Client: The target is the PTS transporter subunit EIIB from Reinekea, possibly just one domain of it: MPEGGVAAEPADSVQPTAASPEHQQRASALLQELGGKDNVIGVLACATSRLRIELRQETQLDDTVLKTLGVTHVMKISDQVVHLLMGEQAADTEQALQSLLA

The starting minibinder is: SKEALKKIKKILGEKNFKKFIKFVKESAKKGKSDNEETIKVFLKLGITLKKAKEMSKIAEEAAKKDPDYFLDVIAVLLIFFIYKEEKKLKKLLN

Folding the sequences together gives this model.
């Protein structure tokens, strides 16, 4: 029968970063624009190209900054719900935001 | 798509459809919409809650099949309008 279990020497592991640093940078900047981690309650990809963001409180959204982050249209539904049109980047951005909010 | 826009045109009528499209084009160009202006414009165009829900469904279904920025803008403007009108109605009835 096989020898006992293999013990691999653990390296001093620094927590692994996300596989896509550009993804994380975009998501982090977007999160800051939305009022920070403490202000974002939820993120949901809707349709193929849109994010529904739920906020604790209303925030000022700079459309120029949002455009640099891939947001082509901003629609505030209410003080606490905003939709961001992001085209093909919506799903990846949702995943990155969810990771940051976890 | 042409089919989604034809259906929306039938709901609004030609005159109001042209005004609706003009407003959506300006919103799409700006990348955002003024909330109060959207309500005022949609009410002036005769968009009732029932019509807005029909138009929203048409735009959402079409955008899912073939992603379309213009249809997405139509959808979010209608979602906003529906939210506001439903909130107003809820307070009136409750």
């Amino acid at each position: 029968m096989p020898e006992g279990g293999v013990a691999a020497e653990p390296a001093d592991s620094v927590q692994p970063t996300a596989a896509s640093p550009e993804h994380q940078q975009r998501a982090s900047a977007l999160l800051q624009e939305l009022g920070g981690k403490d202000n974002v309650i939820g993120v949901l990809a809707c349709a193929t190209s849109r994010l529904r963001i739920e906020l604790r409180q209303e925030t000022q959204l700079d459309d120029t900054v949002l455009k640099t982050l891939g947001v082509t249209h901003v629609m505030k539904i209410s003080d606490q719900v905003v939709h961001l049109l992001m085209g093909e980047q919506a799903a990846d951005t949702e995943q990155a935001l969810q990771s940051l909010l976890a | 798509s042409k089919e989604a826009l034809k259906k929306i045109k039938k709901i609004l009528g030609e005159k109001n459809f042209k005004k609706f499209i003009k407003f959506v084009k300006e919103s799409a160009k700006k990348g955002k919409s003024d909330n109060e202006e959207t309500i005022k414009v949609f009410l002036k165009l005769g968009i009732t809650l029932k019509k807005a829900k029909e138009m929203s469904k048409i735009a959402e279904e079409a955008a899912k099949k073939d992603p379309d920025y213009f249809l997405d803008v139509i959808a979010v403007l209608l979602i906003f309008f529906i939210y506001k009108e439903e909130k107003k109605l809820k307070k009136l009835l409750n």

Where do they meet?

Consultant: Mainly on the target's strands, which display nonpolar Met75, Ile77 and Leu85 beside polar Arg50 and His73. The binder lays helix 5 across them, while its loop residue Gly31 makes a backbone hydrogen bond with target Val74. All structures and outcomes here are computed, not measured.

Client: Taking the binder's mutations in turn, what does Lys29Pro + Tyr69Gln + Ile79Ala do?

Consultant: The modelled interaction gets much weaker, with no reliable pose. Tyr69 lies against target Thr72, His73 and Leu85 and hydrogen-bonds to the first two. Glutamine lacks its ring, alanine offers target Ile77 less surface, and proline may disrupt helix 2.

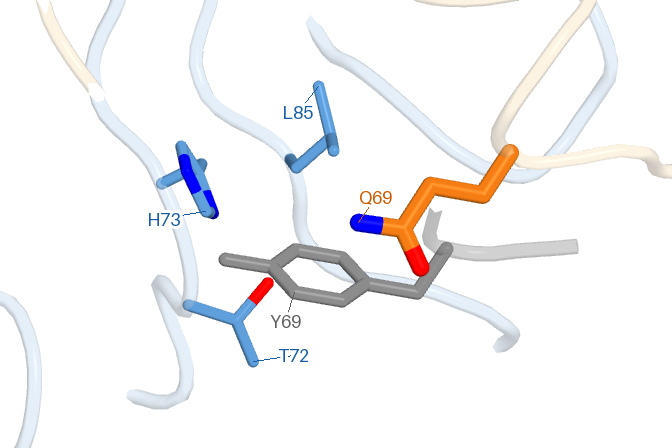
Tyr69Gln by target Thr72, His73 and Leu85, with the old side chain gray, the new orange and target residues blue. The close-ups each come from a single predicted structure, whose polar contacts are dashed; the text counts only contacts that most of the models share.

Client: And Lys64Leu + Val76Thr?

Consultant: It is predicted to bind far worse. Lys64 is peripheral, but Val76 nestles among target Arg50, Met75, His83 and Leu85. No trustworthy pose emerges, perhaps because threonine brings a hydroxyl into a largely nonpolar contact.

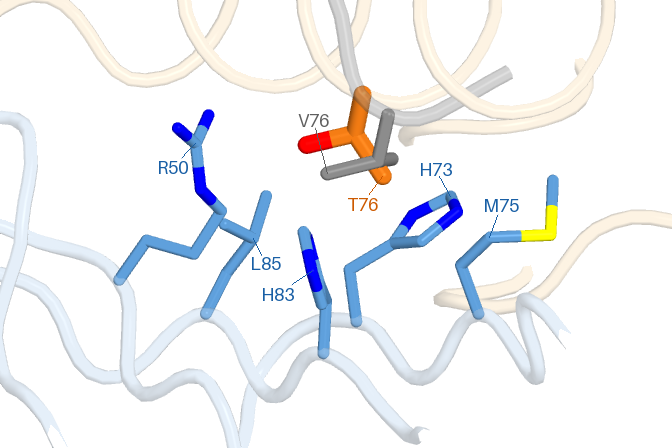
Val76Thr among target Arg50, Met75, His83 and Leu85.

Client: What about Ala63Tyr + Tyr83Trp?

Consultant: That is computed to be strongly unfavorable, and placement becomes uncertain. Ala63 grazes target Thr48, while Tyr83 rests on target Ile77 and Ser78. Either enlargement could cause crowding.

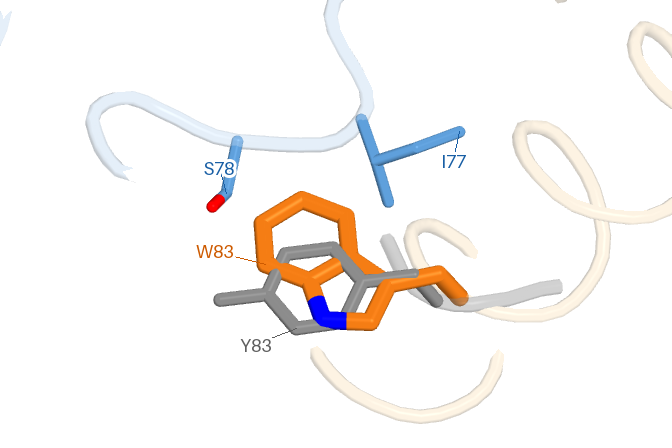
Tyr83Trp beside target Ile77 and Ser78.

Client: Lys29Asn + Asn35Ala + Val73Phe?

Consultant: This variant is predicted to bind worse. Phe73 keeps valine's contact with target His73 and reaches target Leu85, but binder Asp72 and Val76 lose that leucine, suggesting the ring displaces them. Asp72 gains a salt bridge to target Arg50, position 35 loses its faint contacts, and position 29 still has no steady partner.

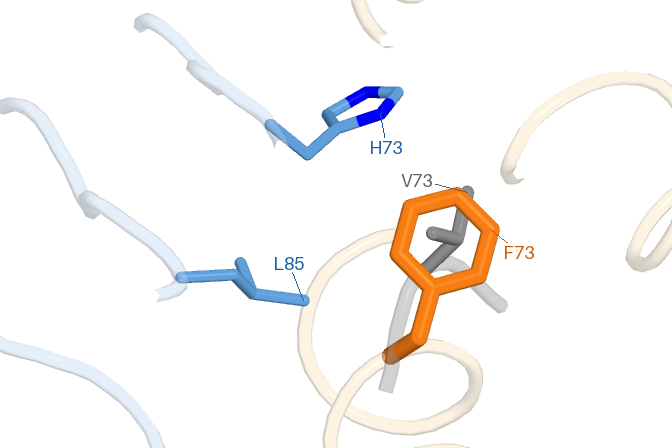
Val73Phe beside target His73 and Leu85.

Client: How does Ser27His + Lys32Arg fare?

Consultant: The modelled interaction gets stronger, making this the parent sequence. In the loop, Arg32 keeps lysine's salt bridge to target Asp63 and also leans on target Val74. His27 only brushes target His73, where serine made a backbone hydrogen bond. Arginine's added contact may explain the gain, though neither mutation is isolated.

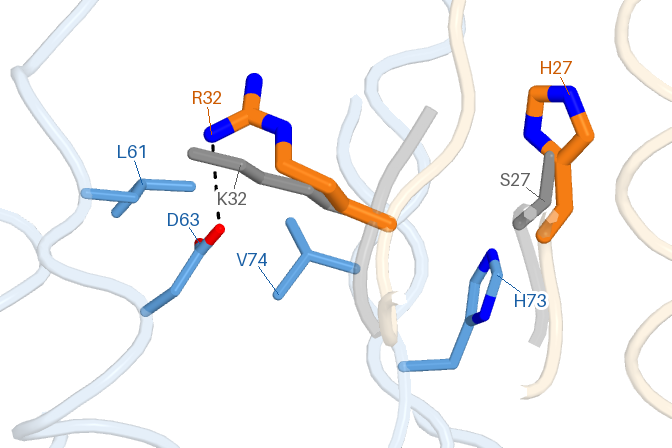
Lys32Arg and Ser27His near target Asp63, His73 and Val74.

Client: Ser33Ala + Val73Leu + Phe80Ile?

Consultant: It is predicted to bind far worse than the new parent, with no dependable pose. Alanine lacks the hydroxyl with which Ser33 can hydrogen-bond to target His73. The other mutations reshape helix 5's contacts with target His73, Met75 and Ile77.

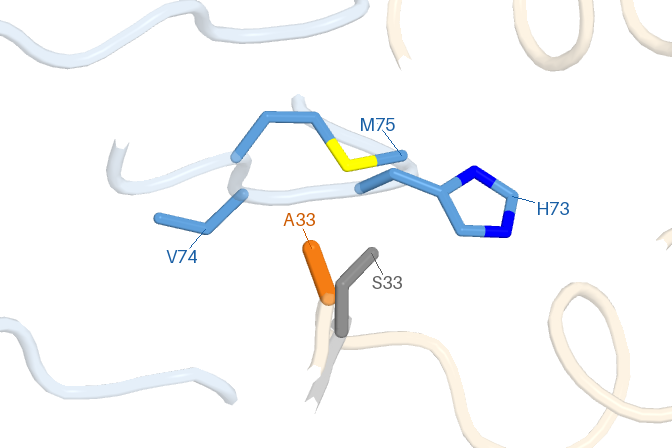
Ser33Ala near target His73, Val74 and Met75.

Client: And Ser33Ala + Phe80Trp?

Consultant: The modelled interaction gets much weaker, and the docking is uncertain. The same hydroxyl goes, and tryptophan may be too large for Phe80's place on target Met75 and Ile77.

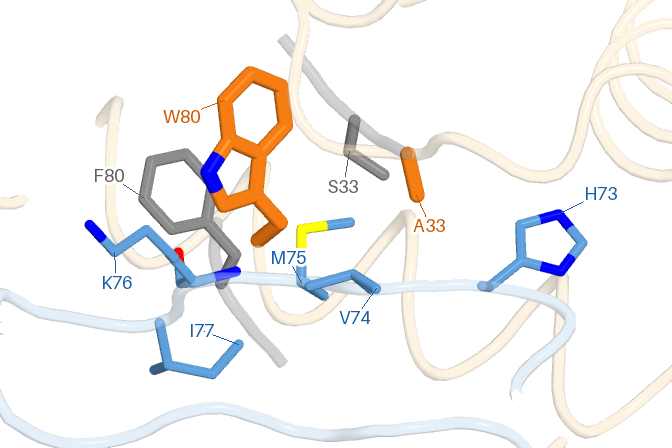
Phe80Trp and Ser33Ala along target His73 to Ile77.

Client: What happens with Glu60Pro + Asp72Tyr?

Consultant: The pair is computed to be highly unfavorable, leaving no credible pose. Glu60 forms a salt bridge with target Arg50, and Asp72 hydrogen-bonds to target Ser49. Both negative charges disappear, and proline may also distort helix 4.

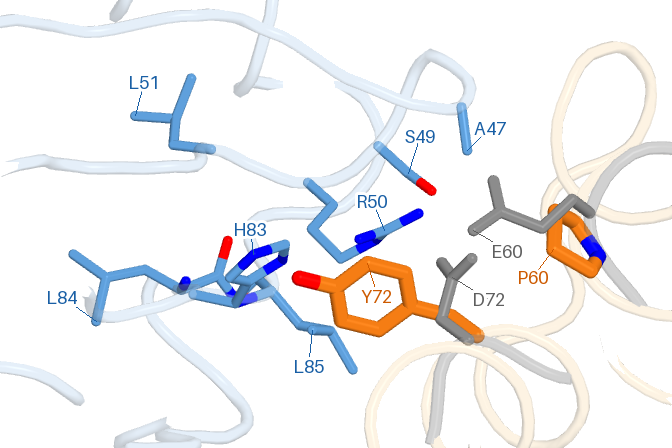
Asp72Tyr and Glu60Pro laid onto the parent's pose, near target Ser49, Arg50 and Leu85.

Client: Arg32Gln + Asp72Leu + Phe80Trp?

Consultant: That is predicted to bind far worse, with placement unresolved. Glutamine cannot form the salt bridge to target Asp63, leucine's side chain cannot hydrogen-bond to target Ser49, and tryptophan adds bulk by target Met75. Any could contribute.

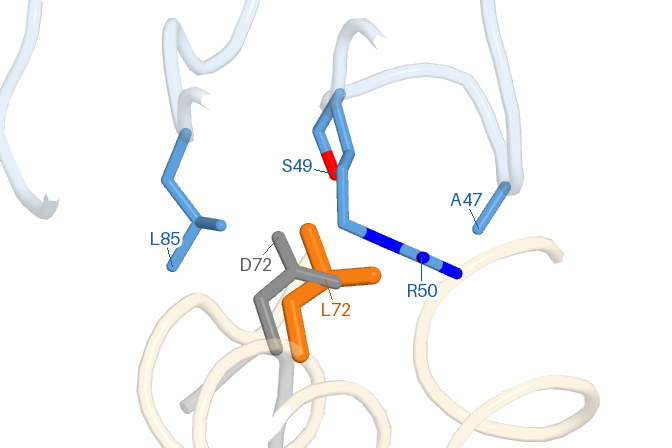
Asp72Leu laid onto the parent's pose, near target Ser49, Arg50 and Leu85.

Client: How about Glu60Ala + Tyr69Arg?

Consultant: The modelled interaction gets far weaker, without a settled pose. Target Arg50 loses its acidic partner, and a flexible cation replaces the ring against target His73 and Leu85, probably a poor substitute.

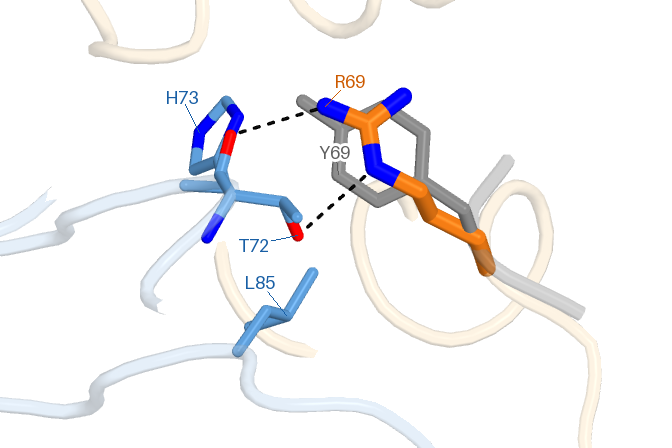
Tyr69Arg beside target Thr72, His73 and Leu85.

Client: Asp66Asn + Leu77Met + Ile79Leu?

Consultant: It is predicted to bind better and becomes the parent sequence. Met77 keeps leucine's contact with target Met75, while Leu79 only skims target Ile77 and His83. Position 66 has no steady partner before or after. Binder Asp72 gains a salt bridge to target Arg50, which may help, but the weaker Val73Phe variant has it too, so contacts don't fully explain the gain.

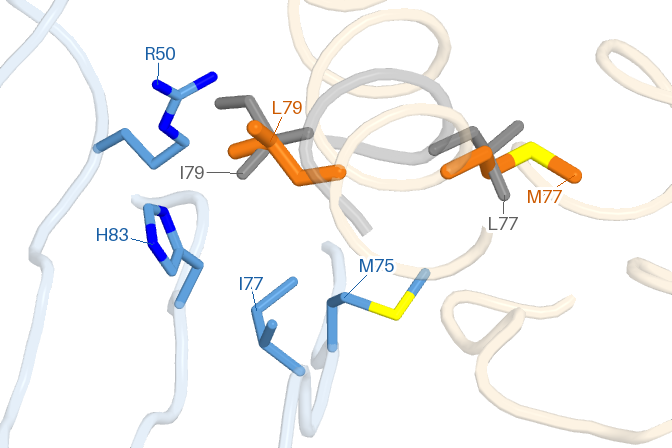
Ile79Leu and Leu77Met near target Met75, Ile77 and His83.

Client: And Glu60Leu + Lys64Asn + Val76Pro?

Consultant: This is computed to be very unfavorable, with no reliable pose. Lys64 hardly reaches the target, so likelier causes are losing Glu60's salt bridge to target Arg50 and putting a helix-breaking proline at the interface's center.

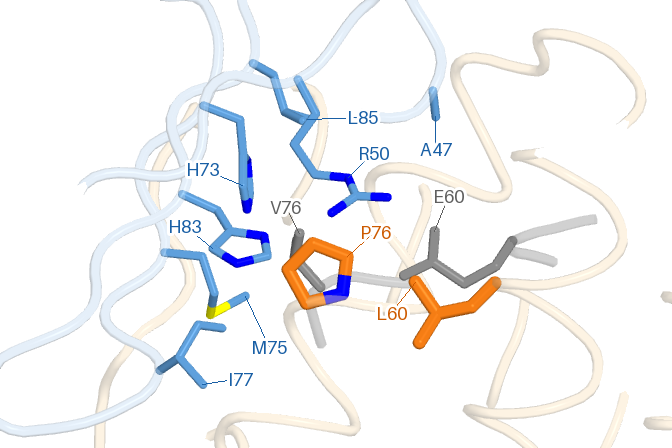
Val76Pro and Glu60Leu near target Arg50, Met75 and Leu85.

Client: What does Pro67Tyr + Phe80Val do?

Consultant: The modelled interaction gets weaker. Tyr67 rests on target Ser49 and Gly87, whereas proline grazed target Thr48 and Ser49. Val80 still meets target Met75 and Ile77, presumably covering less. Binder Ser33 and Asn35 gain contacts, but binder Asp34 lets go of target Met75 and Lys76, and binder Tyr83 leaves target Ser78.

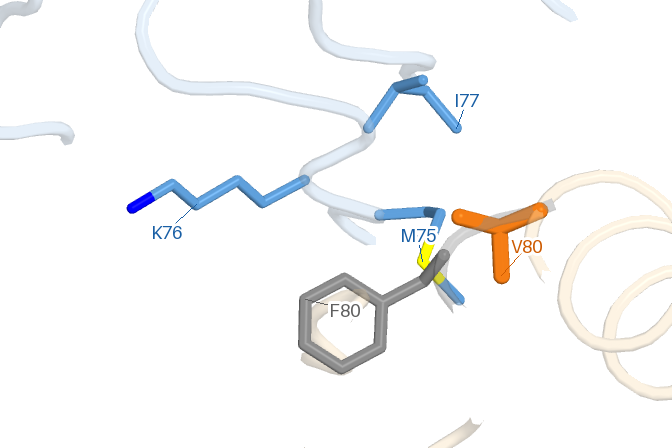
Phe80Val beside target Met75, Lys76 and Ile77.

Client: Ser33Arg + Ala63Phe?

Consultant: It is predicted to bind much worse, and the docking is doubtful. Ser33 hydrogen-bonds to target His73, and Ala63 sits by target Ala47 and Thr48. Either spot may lack room for a large side chain.

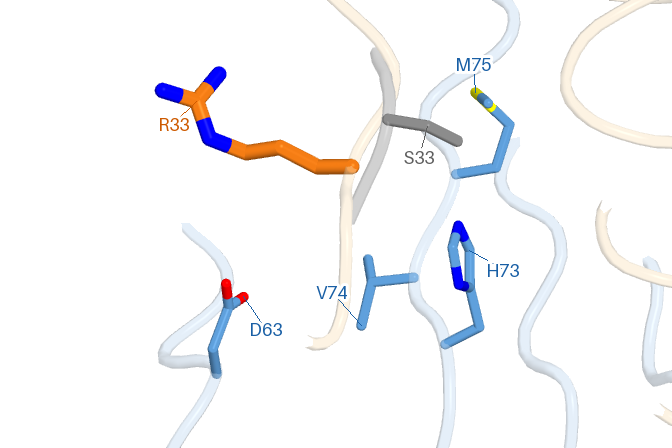
Ser33Arg laid onto the parent's pose, near target Asp63, His73 and Met75.

Client: What about Arg32Gln + Ala75Ser?

Consultant: The pair is computed to be strongly unfavorable, yielding no trustworthy pose. Ala75 only brushes target Arg50, so losing the charge facing target Asp63 seems the likelier cause, though serine could also destabilize helix 5.

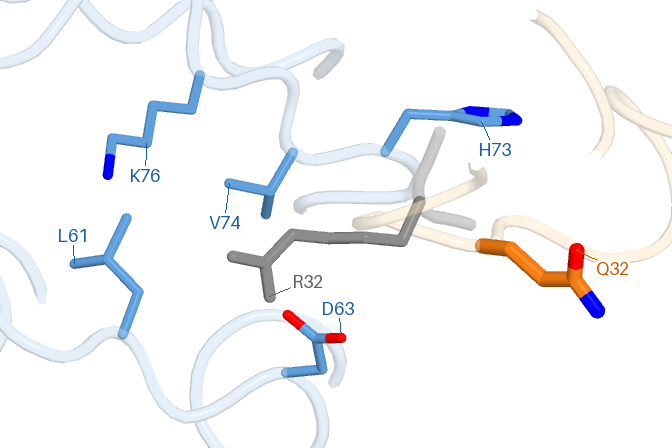
Arg32Gln near target Leu61, Asp63 and Val74.

Client: Arg32His + Ser33Leu + Val73His?

Consultant: The modelled interaction gets much weaker, with no clear placement. Mostly neutral histidine is a poor salt-bridge partner for target Asp63, and both the serine and the valine contacting target His73 give way to bulkier residues.

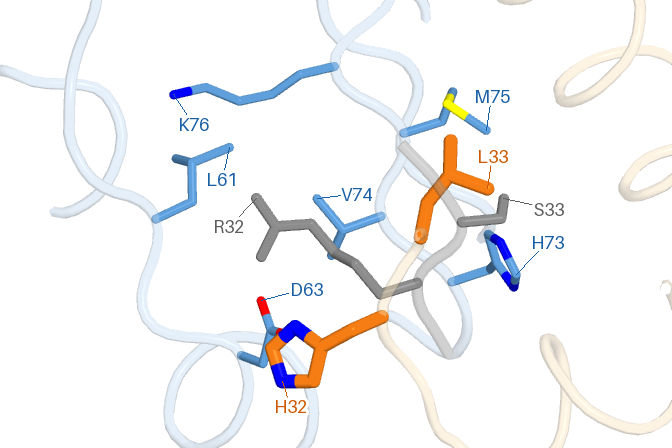
Arg32His and Ser33Leu laid onto the parent's pose, near target Asp63, His73 and Val74.

Client: And His27Ile + Arg32Lys + Tyr69Asp?

Consultant: That is predicted to bind far worse, lacking a dependable pose. Lys32 already pairs with target Asp63 in the starting design, and His27 makes little contact. Suspicion therefore falls on losing Tyr69's ring against target Thr72, His73 and Leu85.

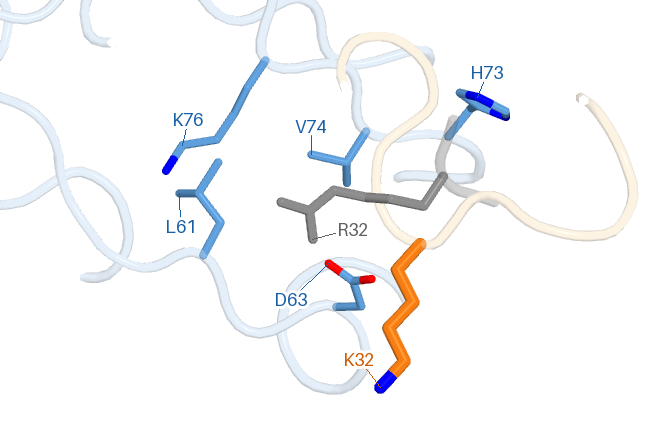
Arg32Lys laid onto the parent's pose, near target Asp63 and Val74.

Client: Lys64Phe + Val73Lys?

Consultant: It is computed to be highly unfavorable, and the pose is uncertain. Lysine may bury a charge where valine meets target His73, while phenylalanine adds a ring near target Ala47 and Thr48.

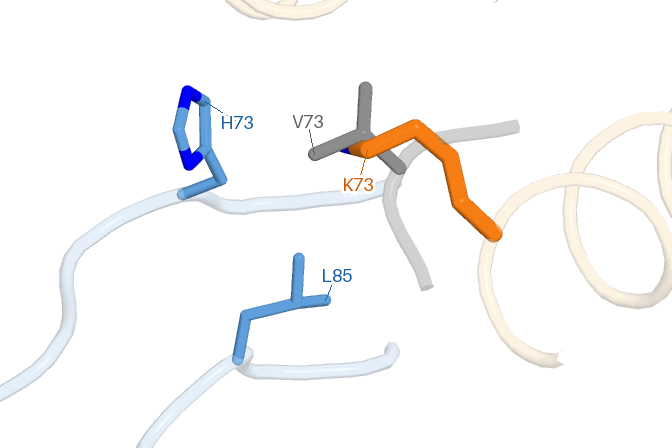
Val73Lys beside target His73 and Leu85.

Client: Which design comes out best overall?

Consultant: The one carrying Ser27His + Lys32Arg + Asp66Asn + Leu77Met + Ile79Leu. It has a confidently modelled interface and is predicted to bind far better than the start: SKEALKKIKKILGEKNFKKFIKFVKEHAKKGRSDNEETIKVFLKLGITLKKAKEMSKIAEEAAKKNPDYFLDVIAVMLLFFIYKEEKKLKKLLN

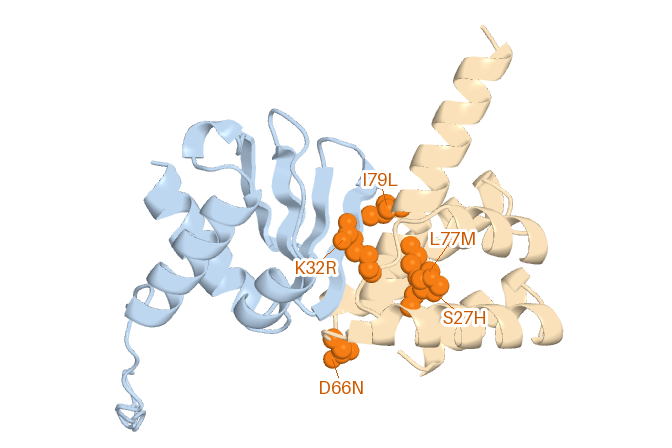
The final complex, with the target pale blue, the binder pale orange and side chains differing from the start as orange spheres.

Client: So what does this target want from a binder?

Consultant: The predictions favor a nonpolar helix face over target Met75, Ile77 and Leu85, with compact valines at binder positions 73 and 76, methionine at 77, and aromatic Phe80 and Tyr83. Binder Tyr69 supplies both a ring and hydrogen bonding at target Thr72 and His73.

Around that core, they favor acidic binder residues at 60 and 72 facing target Arg50, and a positive one at 32, preferably arginine, facing target Asp63. The binder's loop also holds the target's strand through the Gly31 backbone, a small polar Ser33 and Asp34.

They argue against removing those charges or Tyr69's ring, putting proline in helices, enlarging positions 33, 63 or 73, resizing Phe80, or making the valines polar. Since the mutations all come in groups, each single-position preference remains an inference.